Engineer: The target is a YbjN domain-containing protein from Micrococcales, possibly just one domain of it.

Target sequence: MGLFSKHDAPERTPQQTPEPRELAPLTHERITATLDAHGYRYAIDGDGDIGGIWDDHVFYFVRIGADREFLQVRGRWTRPLSAEHYLEVLEVANTWNTEKVFPKTYVRVEDDLLGVYAEHAVDYRPGVSDSQLDQHLGCAVSTALAFFSHLDEQYPQAVEEHRALAAAARAAASASDDADEPGRA

Starting nanobody: DVQLVESGGGLVQPGGSLRLSCAASGDTFGIFRMGWYRQAPGKQRELVATIFLGGSTRYADSVKGRFTISRDNAKNTVYLQMNSLRPEDTAVYYCNANKLNKDGRSKSYWGQGTLVTVSS

Predicted complex (target, then binder):
């Protein structure tokens, strides 16, 4: 295992000593670069804000505060659940907030639907290193998805119905394609 | 800000078919549900069909088996295929979208409506 006179070859067992971390202001470009580094797909909306979709859940990555110094990551659980479940889901969210460090969860009635949200915010007024931003973004997304998976476990009928409808739609599309195939007798 | 424009309404005989379209424009990222509502004269607006971002659909009992909602994400367009139309389907049909805004509130947007008349 030799590199040219390079005794600290990068291929050896990684050192446990952390790299120095330089703090810099949070910027829109650093957020997108971090998402790119994770291989995450994202979109820029009409106002220039960063959004993404995980497991059909919608997320936003927003800089807020008077000096745009806070990162706020907010996701919405997208399974169809009627507002009649409000008190039930409120208890689920409150229990999560009591027992888990991340994320902040909350519930809103949105006409005939129930809006269930997961949110993570970090104060970067002193600046943030690339390593910290990477970890915080990953934490925000992964813990929100953990909460949403927990909701999926609590409402398995809604999730199973959703999957069955999607599978039926794919099967119907395949059957239609076969029926339209040229040259079939 | 989202604009919804319906098209495809018209006059059709009982048993006929129509296809409604709803084109979404403007700031369309974050739309997680689109759908069709209808309002007949003297009646309350009622849900006809919805489609969620993941493709899950819901239908009013009165239209199940006759109407199909679908979407084309590349065109930001939702369709309602209406088959086996009945005089009771006569109404103004409205497109609706629900969008997550960056301020953490879900917002509802409505089109201007397209008239469907089913009669001999």
């Amino acid at each position: 295992m030799g590199l040219f006179s390079k005794h600290d070859a990068p291929e050896r067992t990684p050192q446990q000593t952390p790299e120095p971390r330089e703090l810099a202001p949070l910027t829109h470009e650093r957020i997108t670069a971090t998402l790119d580094a994770h291989g995450y797909r994202y979109a820029i909306d009409g106002d220039g804000d960063i959004g993404g979709i995980w497991d059909d859940h919608v997320f936003y990555f927003v800089r807020i505060g008077a000096d745009r110094e806070f990162l706020q990551v907010r996701g919405r659980w997208t399974r169809p659940l009627s507002a009649e479940h409000y008190l039930e889901v409120l208890e689920v969210a409150n229990t999560w907030n009591t027992e888990k460090v991340f994320p902040k969860t909350y519930v809103r009635v949105e006409d005939d639907l129930l809006g269930v949200y997961a949110e993570h915010a970090v104060d970067y007024r002193p600046g943030v290193s690339d390593s910290q931003l990477d970890q915080h973004l990953g934490c925000a997304v992964s813990t929100a998805l953990a909460f949403f998976s927990h909701l999926d476990e609590q409402y398995p009928q809604a999730v199973e119905e959703h999957r069955a409808l999607a599978a039926a739609a794919r099967a119907a599309a395949s059957a239609s394609d076969d029926a339209d195939e040229p040259g079939r007798a | 800000d989202v604009q919804l424009v319906e098209s495809g309404g018209g006059l059709v005989q009982p048993g006929g078919s129509l296809r409604l379209s709803c084109a979404a424009s403007g700031d369309t990222f974050g739309i997680f549900r689109m759908g069709w509502y209808r309002q007949a004269p003297g009646k309350q607006r009622e849900l006809v069909a919805t489609i969620f971002l993941g493709g899950s659909t819901r239908y009013a009992d009165s239209v199940k088996g006759r109407f199909t909602i679908s979407r084309d994400n590349a065109k930001n367009t939702v369709y309602l295929q209406m088959n086996s139309l009945r005089p009771e389907d006569t109404a103004v049909y409205y497109c609706n979208a629900n969008k997550l805004n960056k301020d953490g509130r879900s917002k509802s947007y409505w089109g201007q409506g397209t008239l469907v008349t089913v009669s001999s």

Which site are we discussing?

Analyst: A stretch of strands with neighbouring loops and a helix, where hydrophobic and charged side chains mingle. Numbering runs sequentially along each chain, without an antibody scheme. Every structure and change in binding here is computed, not measured.

Engineer: Weaker or stronger: the binder with Leu53Phe/Gly54His?

Analyst: Weaker, by prediction. Both mutations enlarge CDR2 side chains, but neither this design nor the starting one docks convincingly, so contacts cannot explain the loss. We keep the start.

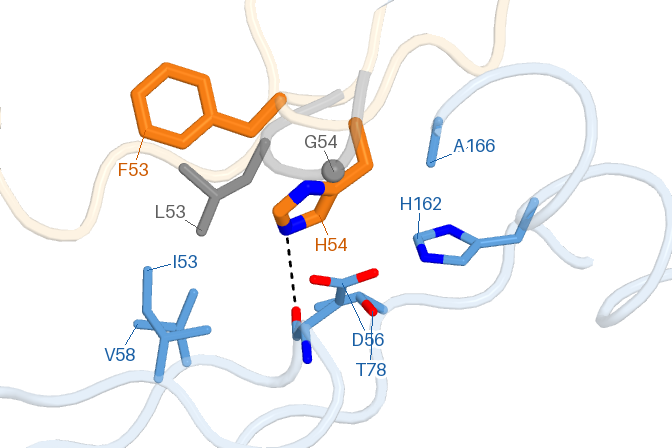
Leu53Phe/Gly54His with target Ile53, Asp56 and His162; old side chains are gray, new ones orange and target residues blue. Here and below, any dashes link polar atoms that lie close in one sampled model; the text follows the consensus of the predictions, so the two can differ.

Engineer: How does Phe52Tyr/Arg58Lys look?

Analyst: Promising: predicted binding improves, making this the best design so far. A defined pose appears, with CDR2's Tyr52 against target Pro80, a natural partner for an aromatic ring. Lys58 makes no lasting contact, and neither mutation can be credited alone.

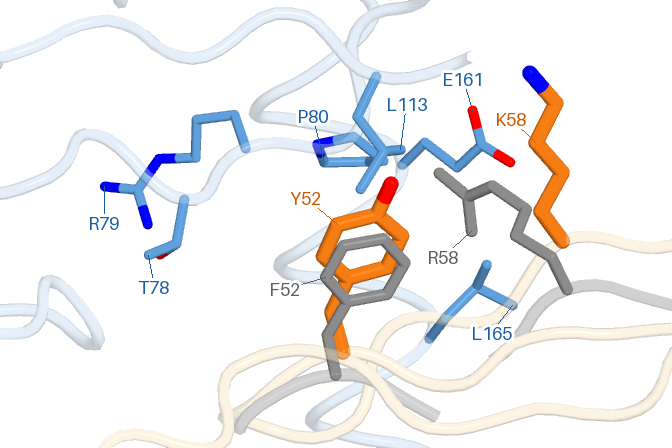
Phe52Tyr/Arg58Lys with target Pro80 and Leu113.

Engineer: Your verdict on Phe32Asp/Tyr52Phe/Leu53Gln/Asn101Gln: help, hindrance or neither?

Analyst: A major predicted hindrance, with no reliable pose left. CDR1's Phe32 lay against target Arg76, Thr78 and Leu113, and CDR2's Leu53 against target Ile53 and Asp56. Making both polar plausibly sacrifices hydrophobic contact, though the other mutations may contribute.

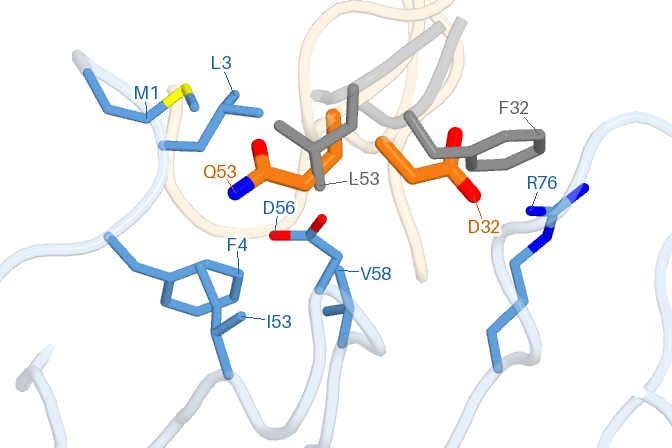
Leu53Gln and Phe32Asp with target Ile53, Asp56 and Arg76.

Engineer: Would one expect Phe32Ile/Ser56Ala/Asn101Tyr/Gly104Leu to bind less well than the best design so far?

Analyst: No, better binding is expected, and all four carry forward. In CDR3, Gly104 offered only a backbone hydrogen bond to target Arg108. As the pose shifts, Leu104 rests on target Arg74, Gly75, Arg76 and Tyr117, its backbone bonding to the last. Arginine stems and tyrosine rings make good surfaces for leucine, which may explain the gain, though nothing isolates it. Binder position 56 trades target His162 for Leu165, while Ile32 and Tyr101 make only light contact.

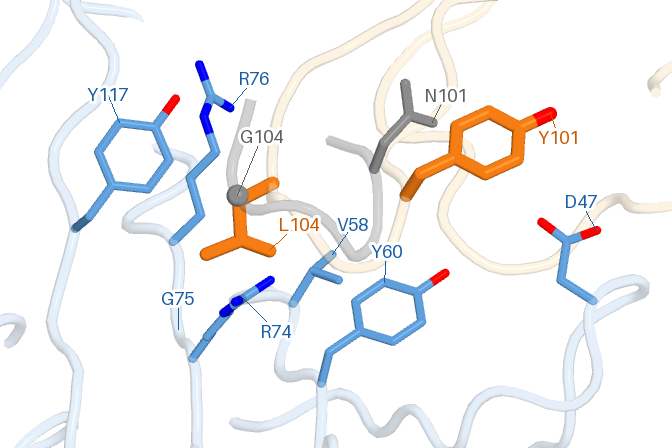
Gly104Leu and Asn101Tyr with target Tyr60, Arg74, Arg76 and Tyr117.

Engineer: Weaker or stronger with Leu53Tyr/Leu104Gly?

Analyst: Much weaker in the prediction, and the pose becomes uncertain. Glycine removes the side chain covering target Arg74 and Tyr117. Binder Leu53 only grazed the target, but a bulkier tyrosine there could also interfere.

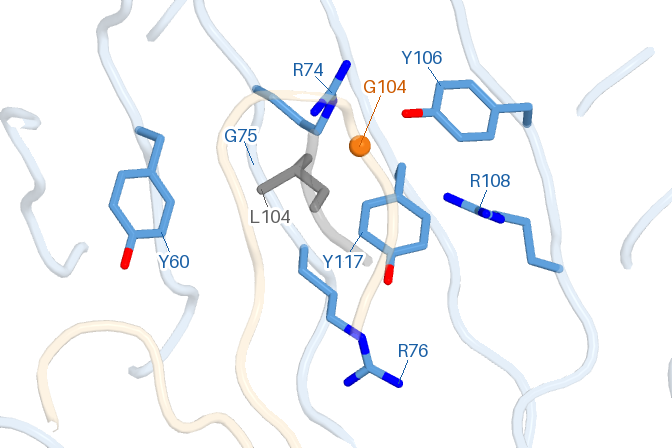
Leu104Gly with target Arg74, Arg76 and Tyr117.

Engineer: How does Asp103Glu/Leu104Thr look?

Analyst: Very poor: predicted binding falls sharply, without a dependable pose. Binder Asp103 only brushed target Arg74 and Arg108, and glutamate keeps its charge. I would sooner suspect threonine, which is shorter and more polar than the leucine it replaces.

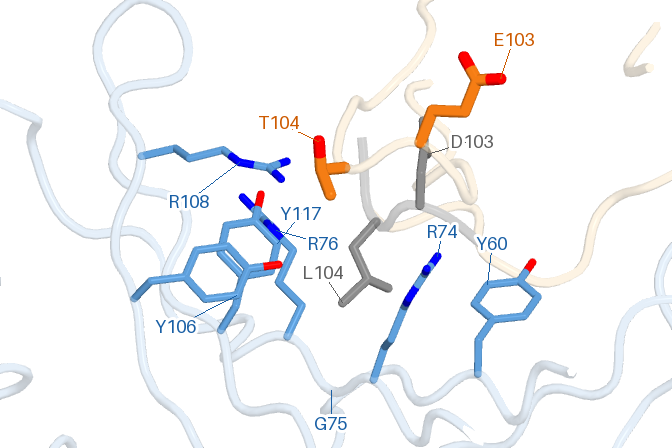
Asp103Glu/Leu104Thr, laid onto the earlier design's pose, with target Arg74, Arg108 and Tyr117.

Engineer: Is Ala56Tyr/Tyr101Ile a help or a hindrance?

Analyst: A severe hindrance, as modelled, and docking is no longer convincing. Binder Ala56 sat against Leu165 on the target's helix, where tyrosine may not fit. Binder Tyr101's light contact with target Asp47 and Tyr60 could matter too.

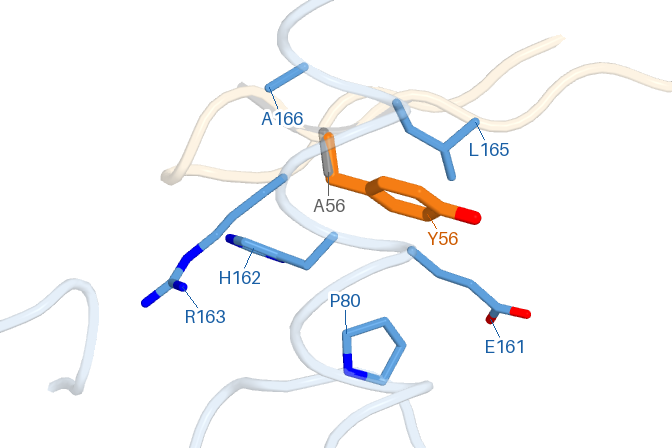
Ala56Tyr, laid onto the earlier design's pose, with target Pro80, His162 and Leu165.

Engineer: Would you anticipate weaker binding from Asp27Trp/Phe29Tyr/Leu100Glu/Arg105Ala?

Analyst: Yes, weaker binding is predicted, in a shifted pose. In CDR1, Trp27 loses aspartate's hydrogen bond to the backbone of target Gly46. Tyr29 retains phenylalanine's contacts with target Ala43, Gly51, Gly52 and Ile53, but not Val58 or Tyr60. In CDR3, Glu100 gives up leucine's hold on target Val58 and Arg76, forming a salt bridge with Arg108 but approaching the similarly charged Glu110. Ala105 removes a positive charge near target Arg108. The lost packing seems to outweigh the electrostatic gains.

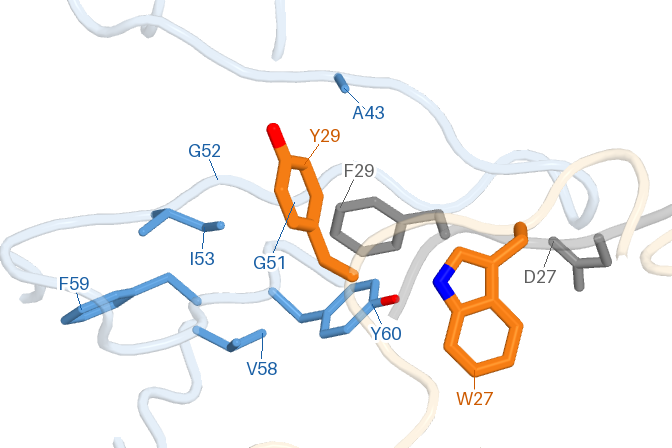
Phe29Tyr and Asp27Trp with target Ala43, Ile53, Val58 and Tyr60.

Engineer: Stronger or weaker with Asp27Tyr/Gly55Tyr/Thr57Trp/Lys102Trp?

Analyst: Far weaker, by prediction. The pose shifts and the rings find partners, with Tyr55 on target Leu165 and Trp57 on Pro80 and Leu113. But Trp102 forfeits lysine's salt bridge to target Asp49, and Tyr27 loses the hydrogen bond to target Gly46. Extra bulk apparently cannot replace those polar links.

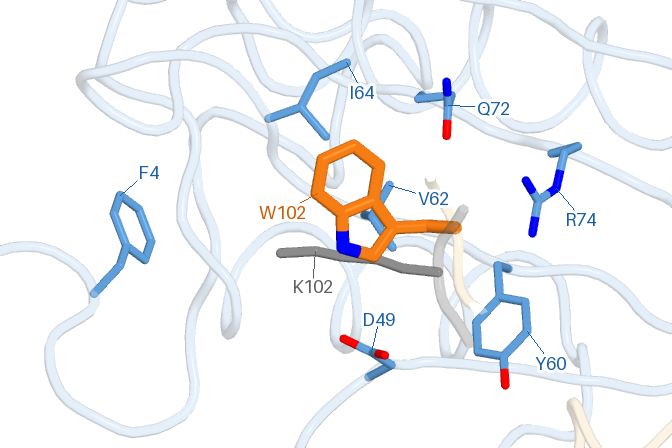
Lys102Trp with target Asp49, Val62 and Ile64.

Engineer: How does Asp27Arg/Lys99Met look?

Analyst: Very poor: modelled binding drops steeply and the pose is unresolved. Binder Asp27 sits near target Asp45 and Asp47, so reversing its charge looks sensible on paper. However, arginine may not reproduce its close fit and bond to target Gly46, while Met99 removes a positive charge near Asp45.

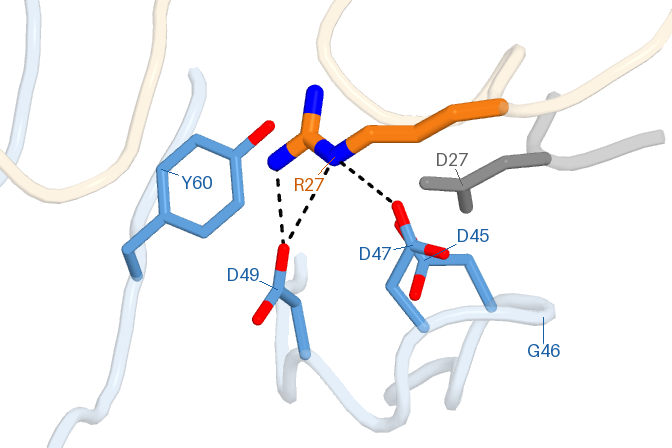
Asp27Arg with target Asp45, Gly46 and Asp47.

Engineer: Your verdict on Ile51Val/Tyr52Phe?

Analyst: A predicted help, and it becomes the best design so far. Binder position 51 has no persistent target contact either way, and Phe52 meets target Pro80 as tyrosine did. The hydroxyl seems dispensable, but the contacts don't explain the gain.

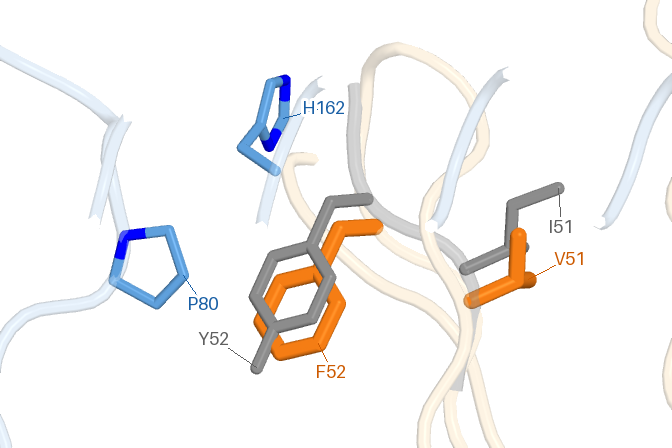
Ile51Val/Tyr52Phe with target Pro80 and His162.

Engineer: Would one expect Phe29Tyr/Leu104Ile to bind less well?

Analyst: Yes, far weaker binding is expected, with no trustworthy pose. Binder Phe29 occupied a largely nonpolar patch around target Gly51, Gly52 and Ile53, where a hydroxyl may be awkward. Isoleucine branches closer to the backbone than leucine and may fit target Arg74 and Tyr117 less well. Either could be responsible.

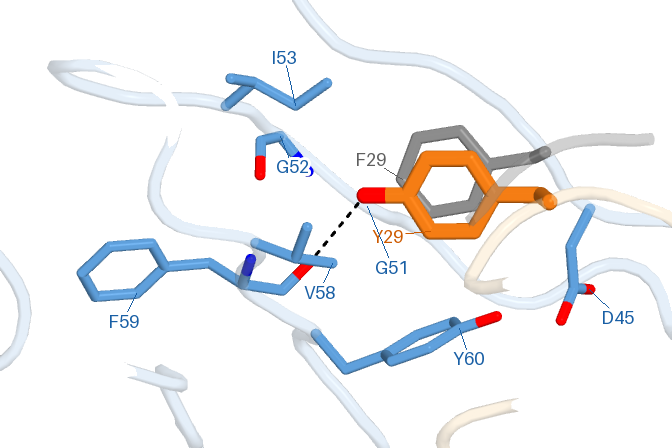
Phe29Tyr with target Gly51, Gly52, Ile53 and Tyr60.

Engineer: Weaker or stronger with Arg33Ile/Lys58Arg?

Analyst: Stronger, in the prediction, so this is now the best design so far. Where CDR2's Lys58 had no stable partner, arginine forms a salt bridge with target Asp112 and lies against Leu113, plausibly thanks to its longer reach. Binder Lys99 also gains a salt bridge with target Asp45. Position 33 makes no sustained contact before or after, though it could act indirectly.

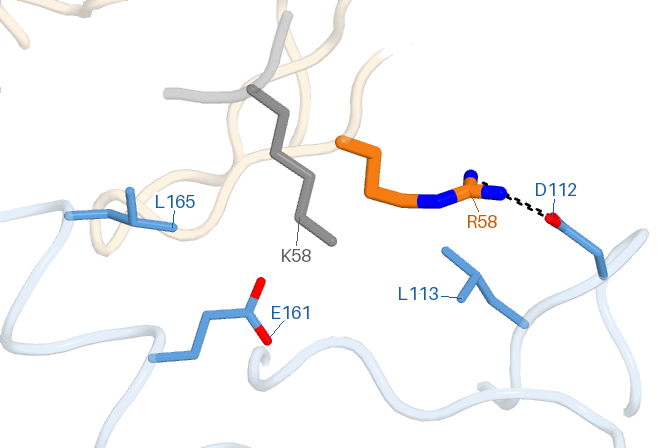
Lys58Arg with target Asp112 and Leu113.

Engineer: How does Asp27Thr/Phe29Thr/Lys102Tyr/Arg105His look?

Analyst: Very poor: predicted binding deteriorates greatly, and no clear pose remains. Thr29 is probably too small to cover phenylalanine's patch, and Tyr102 lacks the charge to pair with target Asp49. The mutations at 27 and 105 reduce like-charge pairings, but any benefit is hidden.

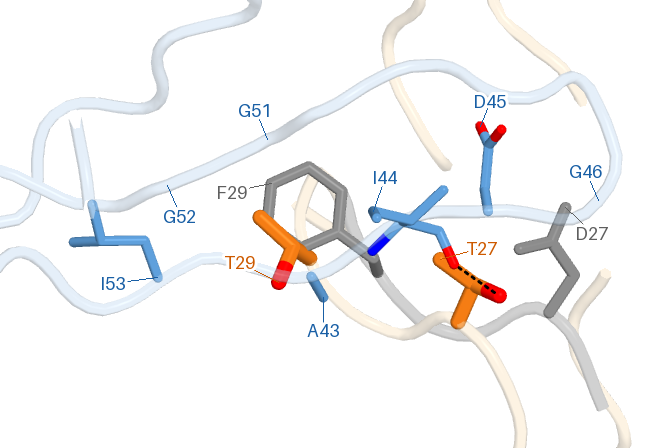
Phe29Thr and Asp27Thr with target Ala43, Asp45, Gly46 and Ile53.

Engineer: Help or hindrance: Phe52Leu/Gly55Ser?

Analyst: A large predicted hindrance, leaving the docking in doubt. Binder Phe52 spanned target Pro80 and Leu113, which leucine may do less well without a flat ring. Binder Gly55 skimmed target His162 and Leu165, and serine could crowd them or restrict the loop.

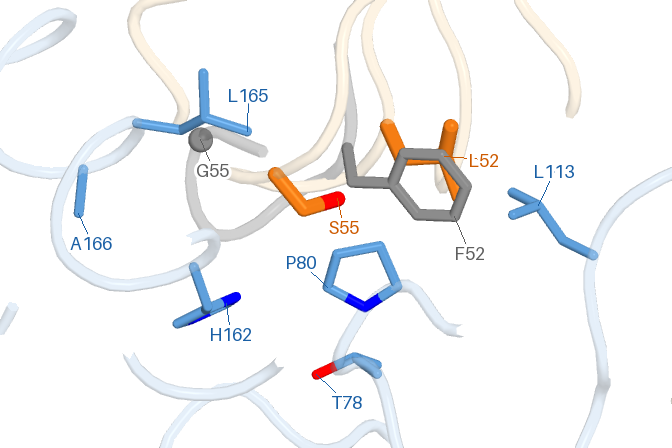
Phe52Leu/Gly55Ser with target Pro80, Leu113, His162 and Leu165.

Engineer: Would you anticipate weaker binding from Leu100Val/Lys102Phe?

Analyst: Yes, much weaker binding is predicted, without a settled pose. Valine may fall short of target Val58 and Arg76, which Leu100 reached. Binder Lys102 laid its hydrocarbon stem along target Tyr60 and Val62 while pairing with Asp49, and phenylalanine cannot do both jobs.

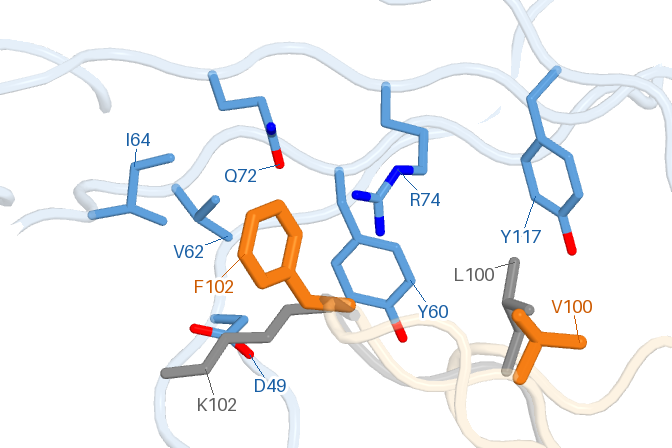
Leu100Val/Lys102Phe with target Asp49, Tyr60 and Val62.

Engineer: Stronger or weaker with Tyr101Asn/Ser108Asp?

Analyst: Weaker, as modelled. Asn101 still grazes target Tyr60 but no longer Asp47, and binder position 108 has no regular partner either way. Binder Lys99 loses its salt bridge to target Asp45, while binder Asp103 gains one with target Arg74. These contacts give no clear cause.

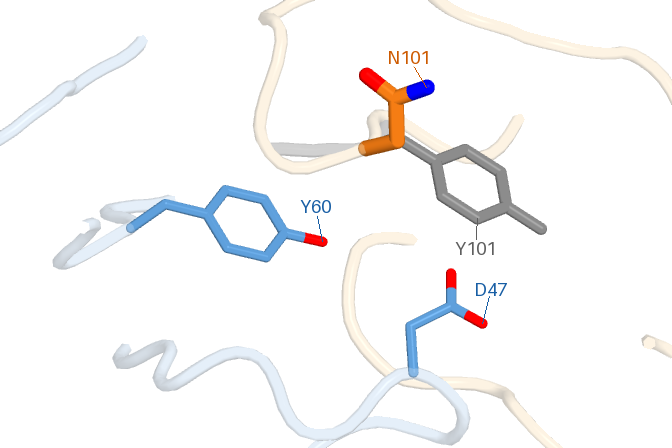
Tyr101Asn with target Asp47 and Tyr60.

Engineer: How does Leu53Ile/Ala56Val look?

Analyst: Unremarkable, with predicted binding about unchanged, so it is not kept. The new isoleucine touches target Ile53 and Asp56 as leucine did, and Val56 adds target His162 to alanine's Pro80 contact. The pose shifts, and binder Leu104 gains contacts while Thr57 and Lys99 lose some, perhaps cancelling out.

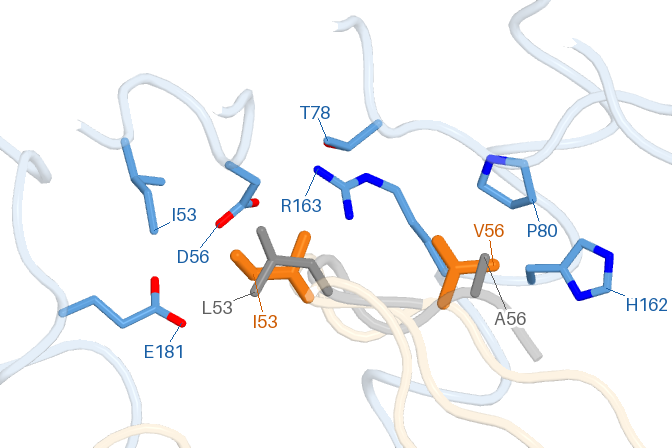
Leu53Ile/Ala56Val with target Ile53, Asp56, Pro80 and His162.

Engineer: Which design is best overall?

Analyst: The one reached with Arg33Ile/Lys58Arg. It is predicted to bind far better than the start, with a confidently modelled interface. It carries Phe32Ile/Arg33Ile/Ile51Val/Ser56Ala/Asn101Tyr/Gly104Leu, while positions 52 and 58 have returned to their starting residues.

Final sequence: DVQLVESGGGLVQPGGSLRLSCAASGDTFGIIIMGWYRQAPGKQRELVATVFLGGATRYADSVKGRFTISRDNAKNTVYLQMNSLRPEDTAVYYCNANKLYKDLRSKSYWGQGTLVTVSS

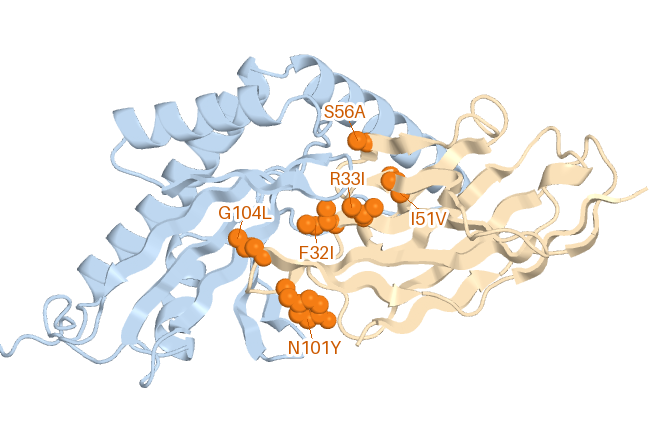
The final complex, with the target pale blue, the binder pale orange and side chains differing from the start as orange spheres.

Engineer: So what does this target want from a binder?

Analyst: The predictions favor well-fitted hydrophobic side chains in all three loops, though mutations always came in groups, so individual roles are inferred. CDR1 does best with Phe29 over target Gly51 to Ile53, and Asp27 bonding to target Gly46 despite the nearby acids. CDR2 favors an aromatic ring at 52 against target Pro80, leucine or isoleucine at 53, and small residues at 55 and 56. CDR3 favors Leu100 on target Val58 and Arg76, and Leu104 on target Arg74 and Tyr117.

They also favor positive side chains that reach the target's aspartates: binder Arg58 to Asp112, Lys99 to Asp45 and Lys102 to Asp49. They argue against aromatics at 102, large rings beside the helix, polar replacements for the hydrophobic anchors, and even modest reshaping of Phe29 or Leu104.